Nanobody variants against the ribonuclease VapC

The target was the ribonuclease VapC from Pseudomonadota: MILLDTSAAIPIRDAHPAILLRAAEWTVASISVVTEIELEGGVVSDPAQSSRRRARLDLLLTQVRVLPFQRDAVRVYRAIVEASGFSRRKVIDCMIAATAIVHDLPLATLNPGDFKDIPGLSVENWGVS

The starting binder was a nanobody (VHH): EVQLVESGGGLVQPGRSLTLSCAASGFISDDDLSGWYRQAPGKQRELVAAIGQDLTIYADSVKGRFTISRDNAKNSIYLQMNSLRPEDTALYYCAIFDPEEYPIPTINNMNYWGQGTQVTVSS

The two are predicted to dock like this:
């Protein structure tokens, strides 16, 4: 099973061919509820795309496992921030990384640099090289 | 409603070549994604190569040795396997999926698999 960060989940929602095919290597895909929140924001934030994004997000949510963010992930988040330093800009990424660590899952991302130096995190680089 | 039949497997020596074929009983749309997967004993099924309208991808382990192609007029998908190695030994499956029906083509989301064709590479 693989956990998608928001940067990987967006092109999956939008059926971007190169990223879509990356998922073909995995048996099951998952997202954090934190990523679900960001995707819901994306439906509302662009009125011209809202109807299409609603349909695509609803379909995506039937095919991925949505993982909760619970108190065990809060403890892992604290450990990440202690090791990497606090930044308000990175709160969401650290919550997603904590979810991956708690569930012992590799994290797929288009931006592997956003998750460098996080102990215990396996990163799958889905960015174009 | 699509039936898939793989063929072309066999026992070959290292360094030899094989061509796998997948015959589809239904129509393959240009918008469909098609792929070859393999499963060695005791291992999970893995992607080997995939093809869409303007895109091909390959697993790192087969890049430069394997070539996927598709002939929509014949409803067929092919895998040319050159420079075969013992680690290529596996049961090879083809698969087709419609991205409008399956926005994530994870292995568990695919509904149509062939029976597989065995490739064995050994001295």
């Amino acid at each position: 099973m693989i956990l998608l960060d928001t940067s990987a989940a967006i092109p999956i929602r939008d059926a971007h061919p190169a990223i879509l095919l990356r998922a073909a290597e995995w048996t099951v895909a998952s997202i954090s509820v934190v990523t679900e929140i960001e995707l819901e924001g994306g439906v509302v934030s662009d009125p011209a795309q809202s109807s299409r994004r609603r349909a695509r997000l609803d379909l995506l949510l039937t095919q991925v496992r949505v993982l909760p963010f619970q108190r065990d992930a809060v403890r892992v988040y604290r450990a990440i921030v202690e090791a990497s330093g606090f930044s308000r800009r990175k709160v969401i990424d650290c919550m997603i990384a904590a979810t991956a660590i708690v569930h012992d899952l590799p994290l797929a991302t288009l931006n592997p640099g956003d998750f460098k130096d996080i102990p215990g995190l396996s990163v799958e680089n889905w960015g174009v090289s | 409603e699509v039936q898939l039949v793989e063929s072309g497997g066999g026992l070959v020596q290292p360094g030899r070549s094989l061509t796998l074929s997948c015959a589809a009983s239904g129509f393959i749309s240009d918008d469909d994604l098609s792929g070859w997967y393999r499963q060695a004993p005791g291992k999970q099924r893995e992607l080997v190569a995939a093809i869409g309208q303007d895109l091909t991808i390959y697993a790192d382990s087969v890049k430069g040795r394997f070539t996927i192609s598709r002939d929509n007029a014949k409803n067929s998908i092919y895998l040319q396997m050159n420079s075969l190695r013992p680690e290529d030994t596996a049961l090879y499956y083809c698969a087709i999926f419609d991205p409008e029906e399956y926005p994530i083509p994870t292995i568990n989301n695919m509904n149509y698999w062939g029976q597989g064709t065995q490739v064995t590479v050994s001295s």

The site was mostly helical. The binder's CDR2 lay against target Pro17, Ala18 and Leu21, CDR1 reached Leu20 and Leu21, and the framework covered Ala24 and Glu25. CDR3 packed into a largely hydrophobic patch that included target Ile12, Leu20, Leu59, Leu60 and Val64, and made main-chain hydrogen bonds to target Gln63, Trp26 and Thr27.

All structures and effects on binding here were computational predictions, and none was measured. Each variant was made from the best design so far, called the template. Residues are numbered sequentially along each chain, without an antibody numbering scheme.

With Leu55→Ile in place in CDR2, predicted binding was about the same as for the starting design. Isoleucine covered target Pro17, Ala18 and Leu21 just as leucine had, so this stretch of surface seemed indifferent to where the hydrophobic side chain branched. The template kept Leu55.

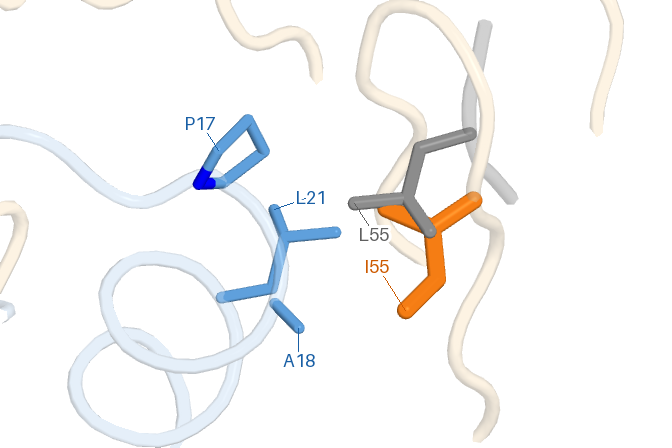
Leu55→Ile, with the old side chain in gray, the new one in orange, and target Pro17, Ala18 and Leu21 in blue. Dashes in these pictures mark polar contacts in a single prediction; the description keeps to bonds found in a majority of the models.

With Ile57→Arg introduced in CDR2, the predicted affinity rose sharply. Isoleucine had touched only target Leu21. Arginine kept that contact, extended along target Arg22 and Glu25, and formed a salt bridge with Glu25. Its aliphatic stem and charged tip suit a surface where a leucine sits beside an acid, and the benefit apparently outweighed the nearby like charge of Arg22. Among other shifts, binder Gln53 met target Pro17, while binder Leu33 left target Leu21. This variant became the template.

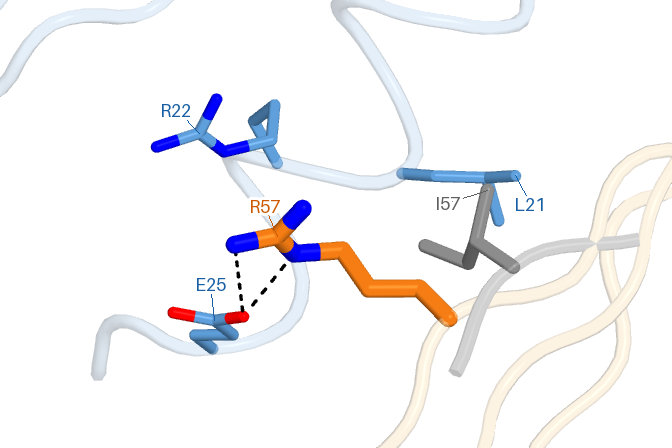
Ile57→Arg with target Leu21, Arg22 and Glu25.

As for Ile107→Leu in CDR3, the nanobody was predicted to bind worse. Isoleucine had rested against target Trp26 and Thr27 while its main chain hydrogen bonded to that of Trp26. Leucine preserved the bond and the Thr27 contact but no longer packed against the tryptophan. The β-branched shape probably fitted better here, and new contacts elsewhere with target Leu21 and Ala24 did not compensate. Ile107 stayed.

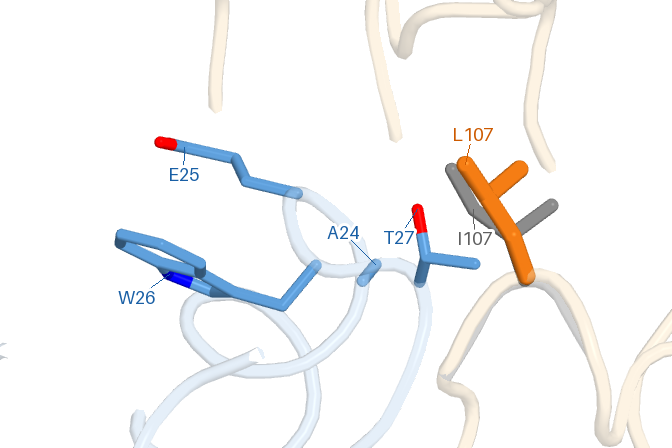
Ile107→Leu with target Ala24, Glu25, Trp26 and Thr27.

With Asn108→Asp at the next CDR3 position, modelled binding was comparable to the template's. Both residues made a backbone-to-backbone hydrogen bond with target Thr27 and lay against Thr27 and Val28. The side chains are nearly the same shape, and the added charge seemed to matter little. The mutation was not kept.

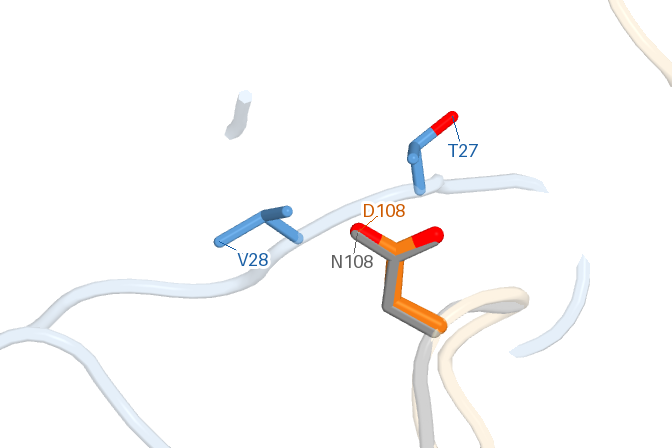
Asn108→Asp with target Thr27 and Val28.

When Pro103→Gln was introduced in CDR3, the computed affinity held steady. Proline had sat against target Leu59, Leu60 and Gln63. Glutamine still touched the leucines and now made a backbone hydrogen bond to Gln63. Elsewhere, binder Pro99 lost its backbone hydrogen bond to target Arg56 and some packing shifted, so gains and losses may have cancelled. The template was unchanged.

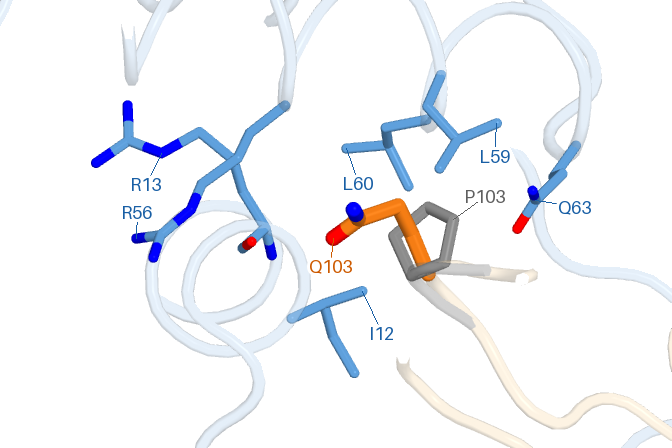
Pro103→Gln with target Ile12, Arg13, Arg56, Leu59, Leu60 and Gln63.

As for Asn109→Tyr, also in CDR3, the binder was expected to bind about as well as before. Asparagine had both touched target Gln63 and hydrogen bonded to its backbone, whereas tyrosine only packed against it. Either that bond was worth little or the altered packing made up for it. Asn109 was retained.

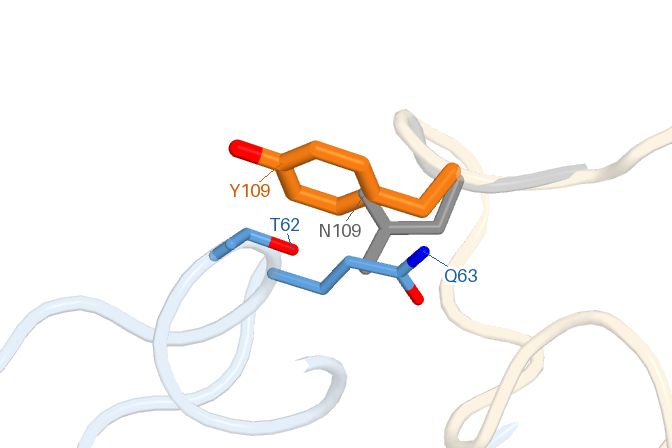
Asn109→Tyr with target Thr62 and Gln63.

With Thr56→Lys in CDR2, predicted binding stayed close to that of the template. Threonine had only grazed target Leu21, and lysine did the same, finding no partner on the target for its charge. The mutation was set aside.

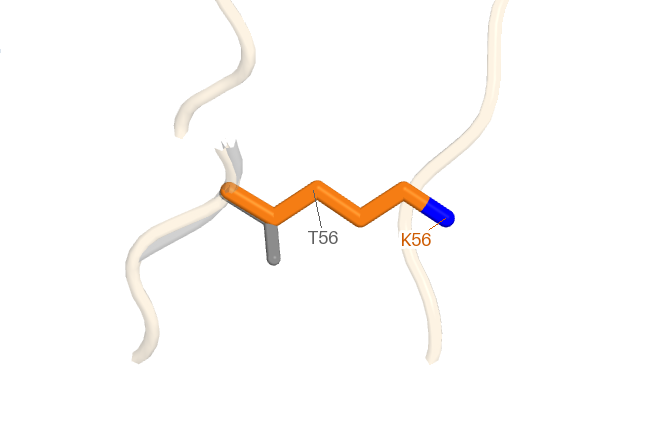
Thr56→Lys, with no target residue near enough to be drawn.

With Pro105→Val introduced in CDR3, the predicted affinity fell steeply. Proline had nestled against target Leu20 and Ala23. Valine gave up that packing and instead formed a main-chain hydrogen bond with target Ala24, while binder Thr106 gained a hydrogen bond to the backbone of target Thr27. The proline ring probably supplied both a close hydrophobic fit and a restraint on the loop, which the new bonds could not replace. Pro105 remained.

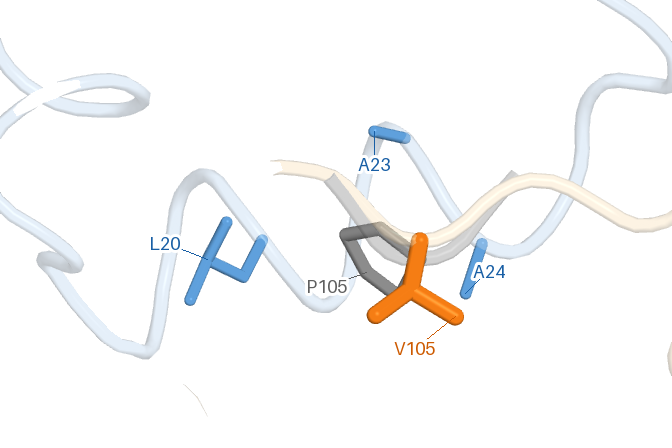
Pro105→Val with target Leu20, Ala23 and Ala24.

As for Thr56→Met in CDR2, modelled binding ended up much as before. Like threonine, methionine hardly reached target Leu21. A long hydrophobic side chain thus did no more than lysine had, suggesting that this position lay outside the working interface. The template kept Thr56.

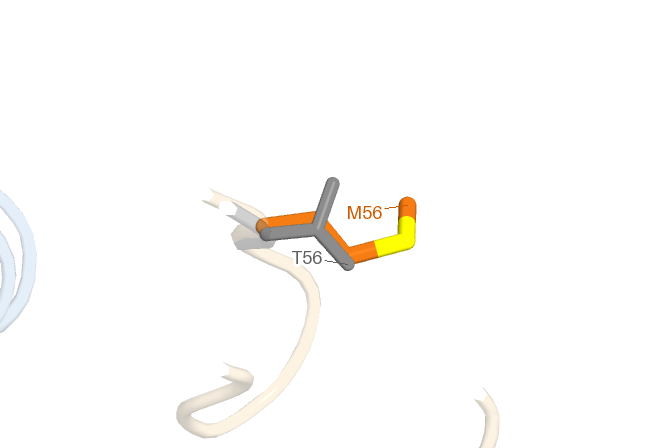
Thr56→Met, with no target residue close enough to show.

With Arg57→Trp in place in CDR2, predicted binding was weaker than for the template. Tryptophan leaned on target Glu25 but could not form arginine's salt bridge, and it lost the contacts with target Leu21 and Arg22. Taken with the earlier isoleucine, this suggested that the position needed a flexible reach and a positive charge more than hydrophobic bulk. Arg57 stayed.

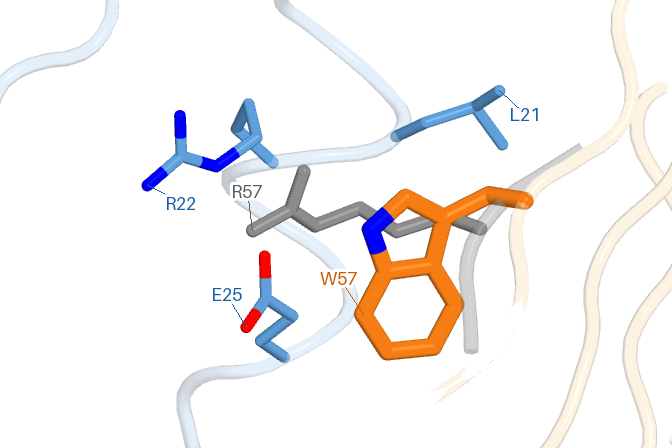
Arg57→Trp with target Leu21, Arg22 and Glu25.

When Pro103→Ala was introduced in CDR3, the computed affinity rose. Alanine retained proline's packing against target Leu59 and Leu60 and made a backbone hydrogen bond to Gln63. Binder Leu33 and Pro105 also picked up target Leu21 and Ala24, respectively. Replacing proline frees a backbone NH, but glutamine had also bonded to Gln63 without a net gain, so the bond alone was no explanation. Perhaps the small side chain allowed it with less disturbance, since the bond from binder Pro99 to target Arg56 survived this time. Ala103 joined Arg57 in the template.

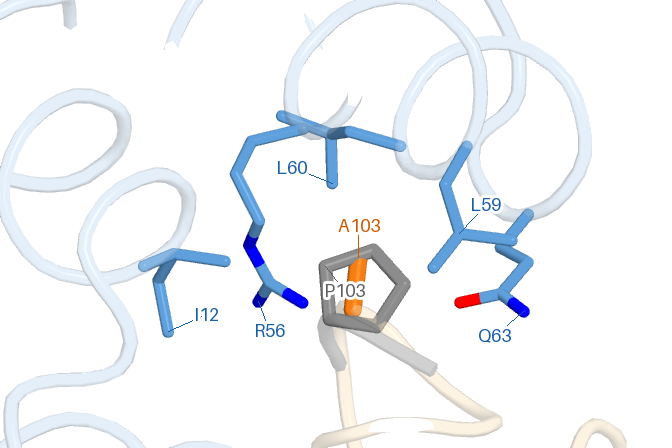
Pro103→Ala with target Ile12, Arg56, Leu59, Leu60 and Gln63.

As for Glu101→Leu in CDR3, the variant was predicted to bind about as well as the new template. Both side chains merely brushed target Leu59 and Gln63, so trading a charge for a hydrophobic group presumably buried little extra surface. Glu101 was left in place.

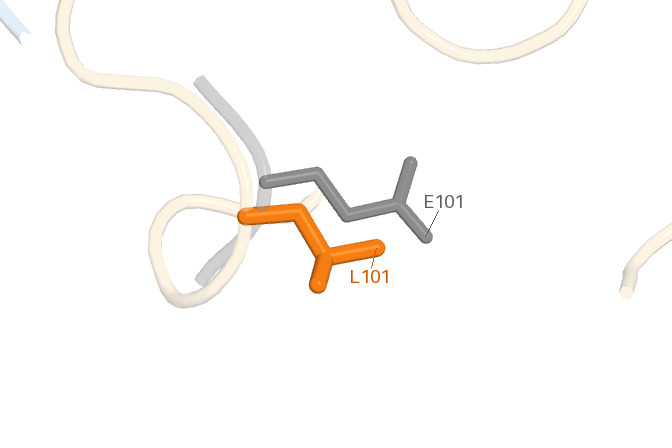
Glu101→Leu, with no target residue within drawing range.

With Ile51→Pro in CDR2, modelled binding was weaker than for the template. Neither residue made more than glancing contact with target Leu21, so direct contacts did not explain the drop. However, binder Leu33, Leu47 and Gln53 came away from target Leu21, Ala24 and Pro17, respectively. This isoleucine normally faces the nanobody core, and proline may have distorted the strand supporting the binding surface. The mutation was discarded.

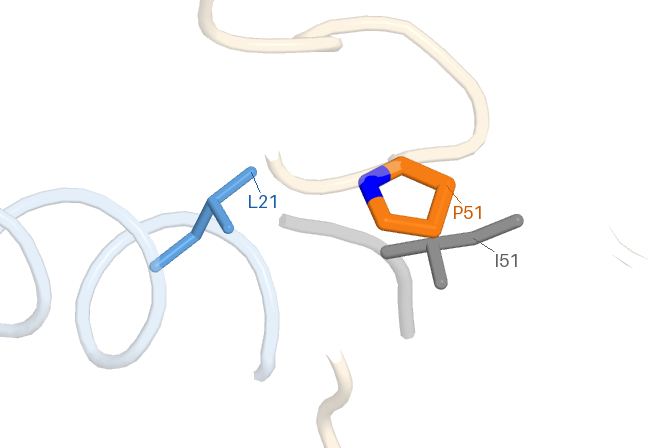
Ile51→Pro with target Leu21.

With Asn108→Ala introduced in CDR3, the expected affinity was essentially unchanged. Alanine no longer reached target Val28 but kept the packing and main-chain hydrogen bond with Thr27. Together with the aspartate variant, this suggested that the position worked mainly through its backbone. The template again kept Asn108.

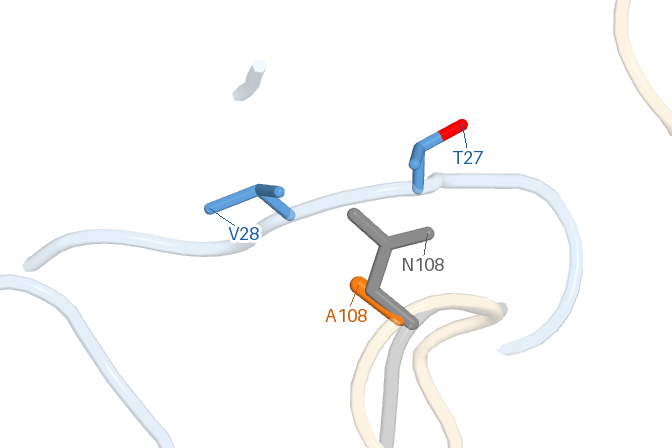
Asn108→Ala with target Thr27 and Val28.

As for Gly52→Ile in CDR2, the nanobody was predicted to bind better. Glycine, having no side chain, had scarcely met target Leu21. Isoleucine packed against both Pro17 and Leu21, probably filling a space over that hydrophobic surface. Elsewhere, binder Leu33 took over from Pro105 in touching target Ala24, and binder Asn108 left target Val28. The mutation was carried forward.

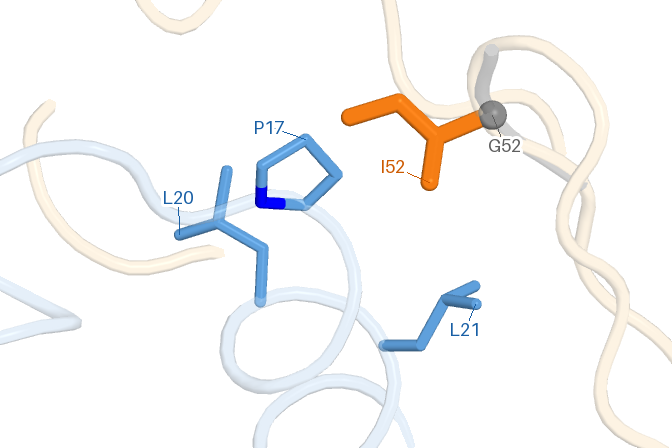
Gly52→Ile with target Pro17, Leu20 and Leu21.

The best design overall carried Gly52→Ile + Ile57→Arg + Pro103→Ala. It was predicted to bind far better than the start, and its interface was modelled with confidence.

Its sequence was: EVQLVESGGGLVQPGRSLTLSCAASGFISDDDLSGWYRQAPGKQRELVAAIIQDLTRYADSVKGRFTISRDNAKNSIYLQMNSLRPEDTALYYCAIFDPEEYAIPTINNMNYWGQGTQVTVSS

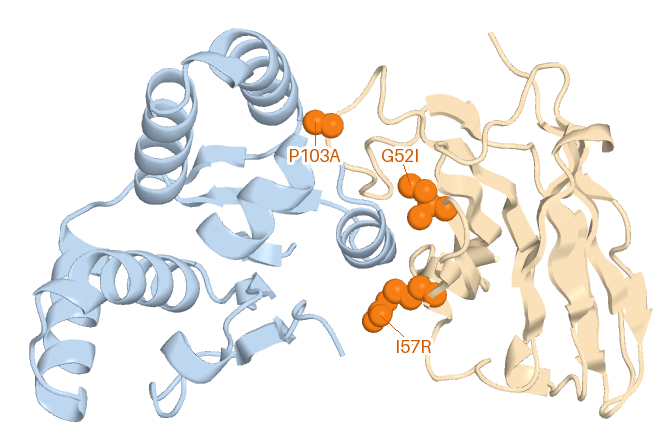
The whole final complex, with the target in pale blue, the binder in pale orange and the side chains that differ from the start as orange spheres.

In CDR2, the predictions favored aliphatic side chains over target Pro17, Ala18 and Leu21, with isoleucine at binder position 52 and either leucine or isoleucine at 55. Above all, they favored arginine at 57, which could lie across target Leu21 and pair with Glu25. In CDR3 they preferred a small alanine at 103 beside target Leu59 and Leu60, proline at 105 against target Leu20 and Ala23, and isoleucine at 107 against target Trp26. Binder Ile104 and Thr106 also packed extensively, though neither was varied.

The substitutions tried at binder positions 56, 101, 108 and 109 made little predicted difference. The changes to avoid were tryptophan at 57, leucine at 107, proline at 51 and especially valine at 105, where a snug proline was apparently worth more than added hydrogen bonds.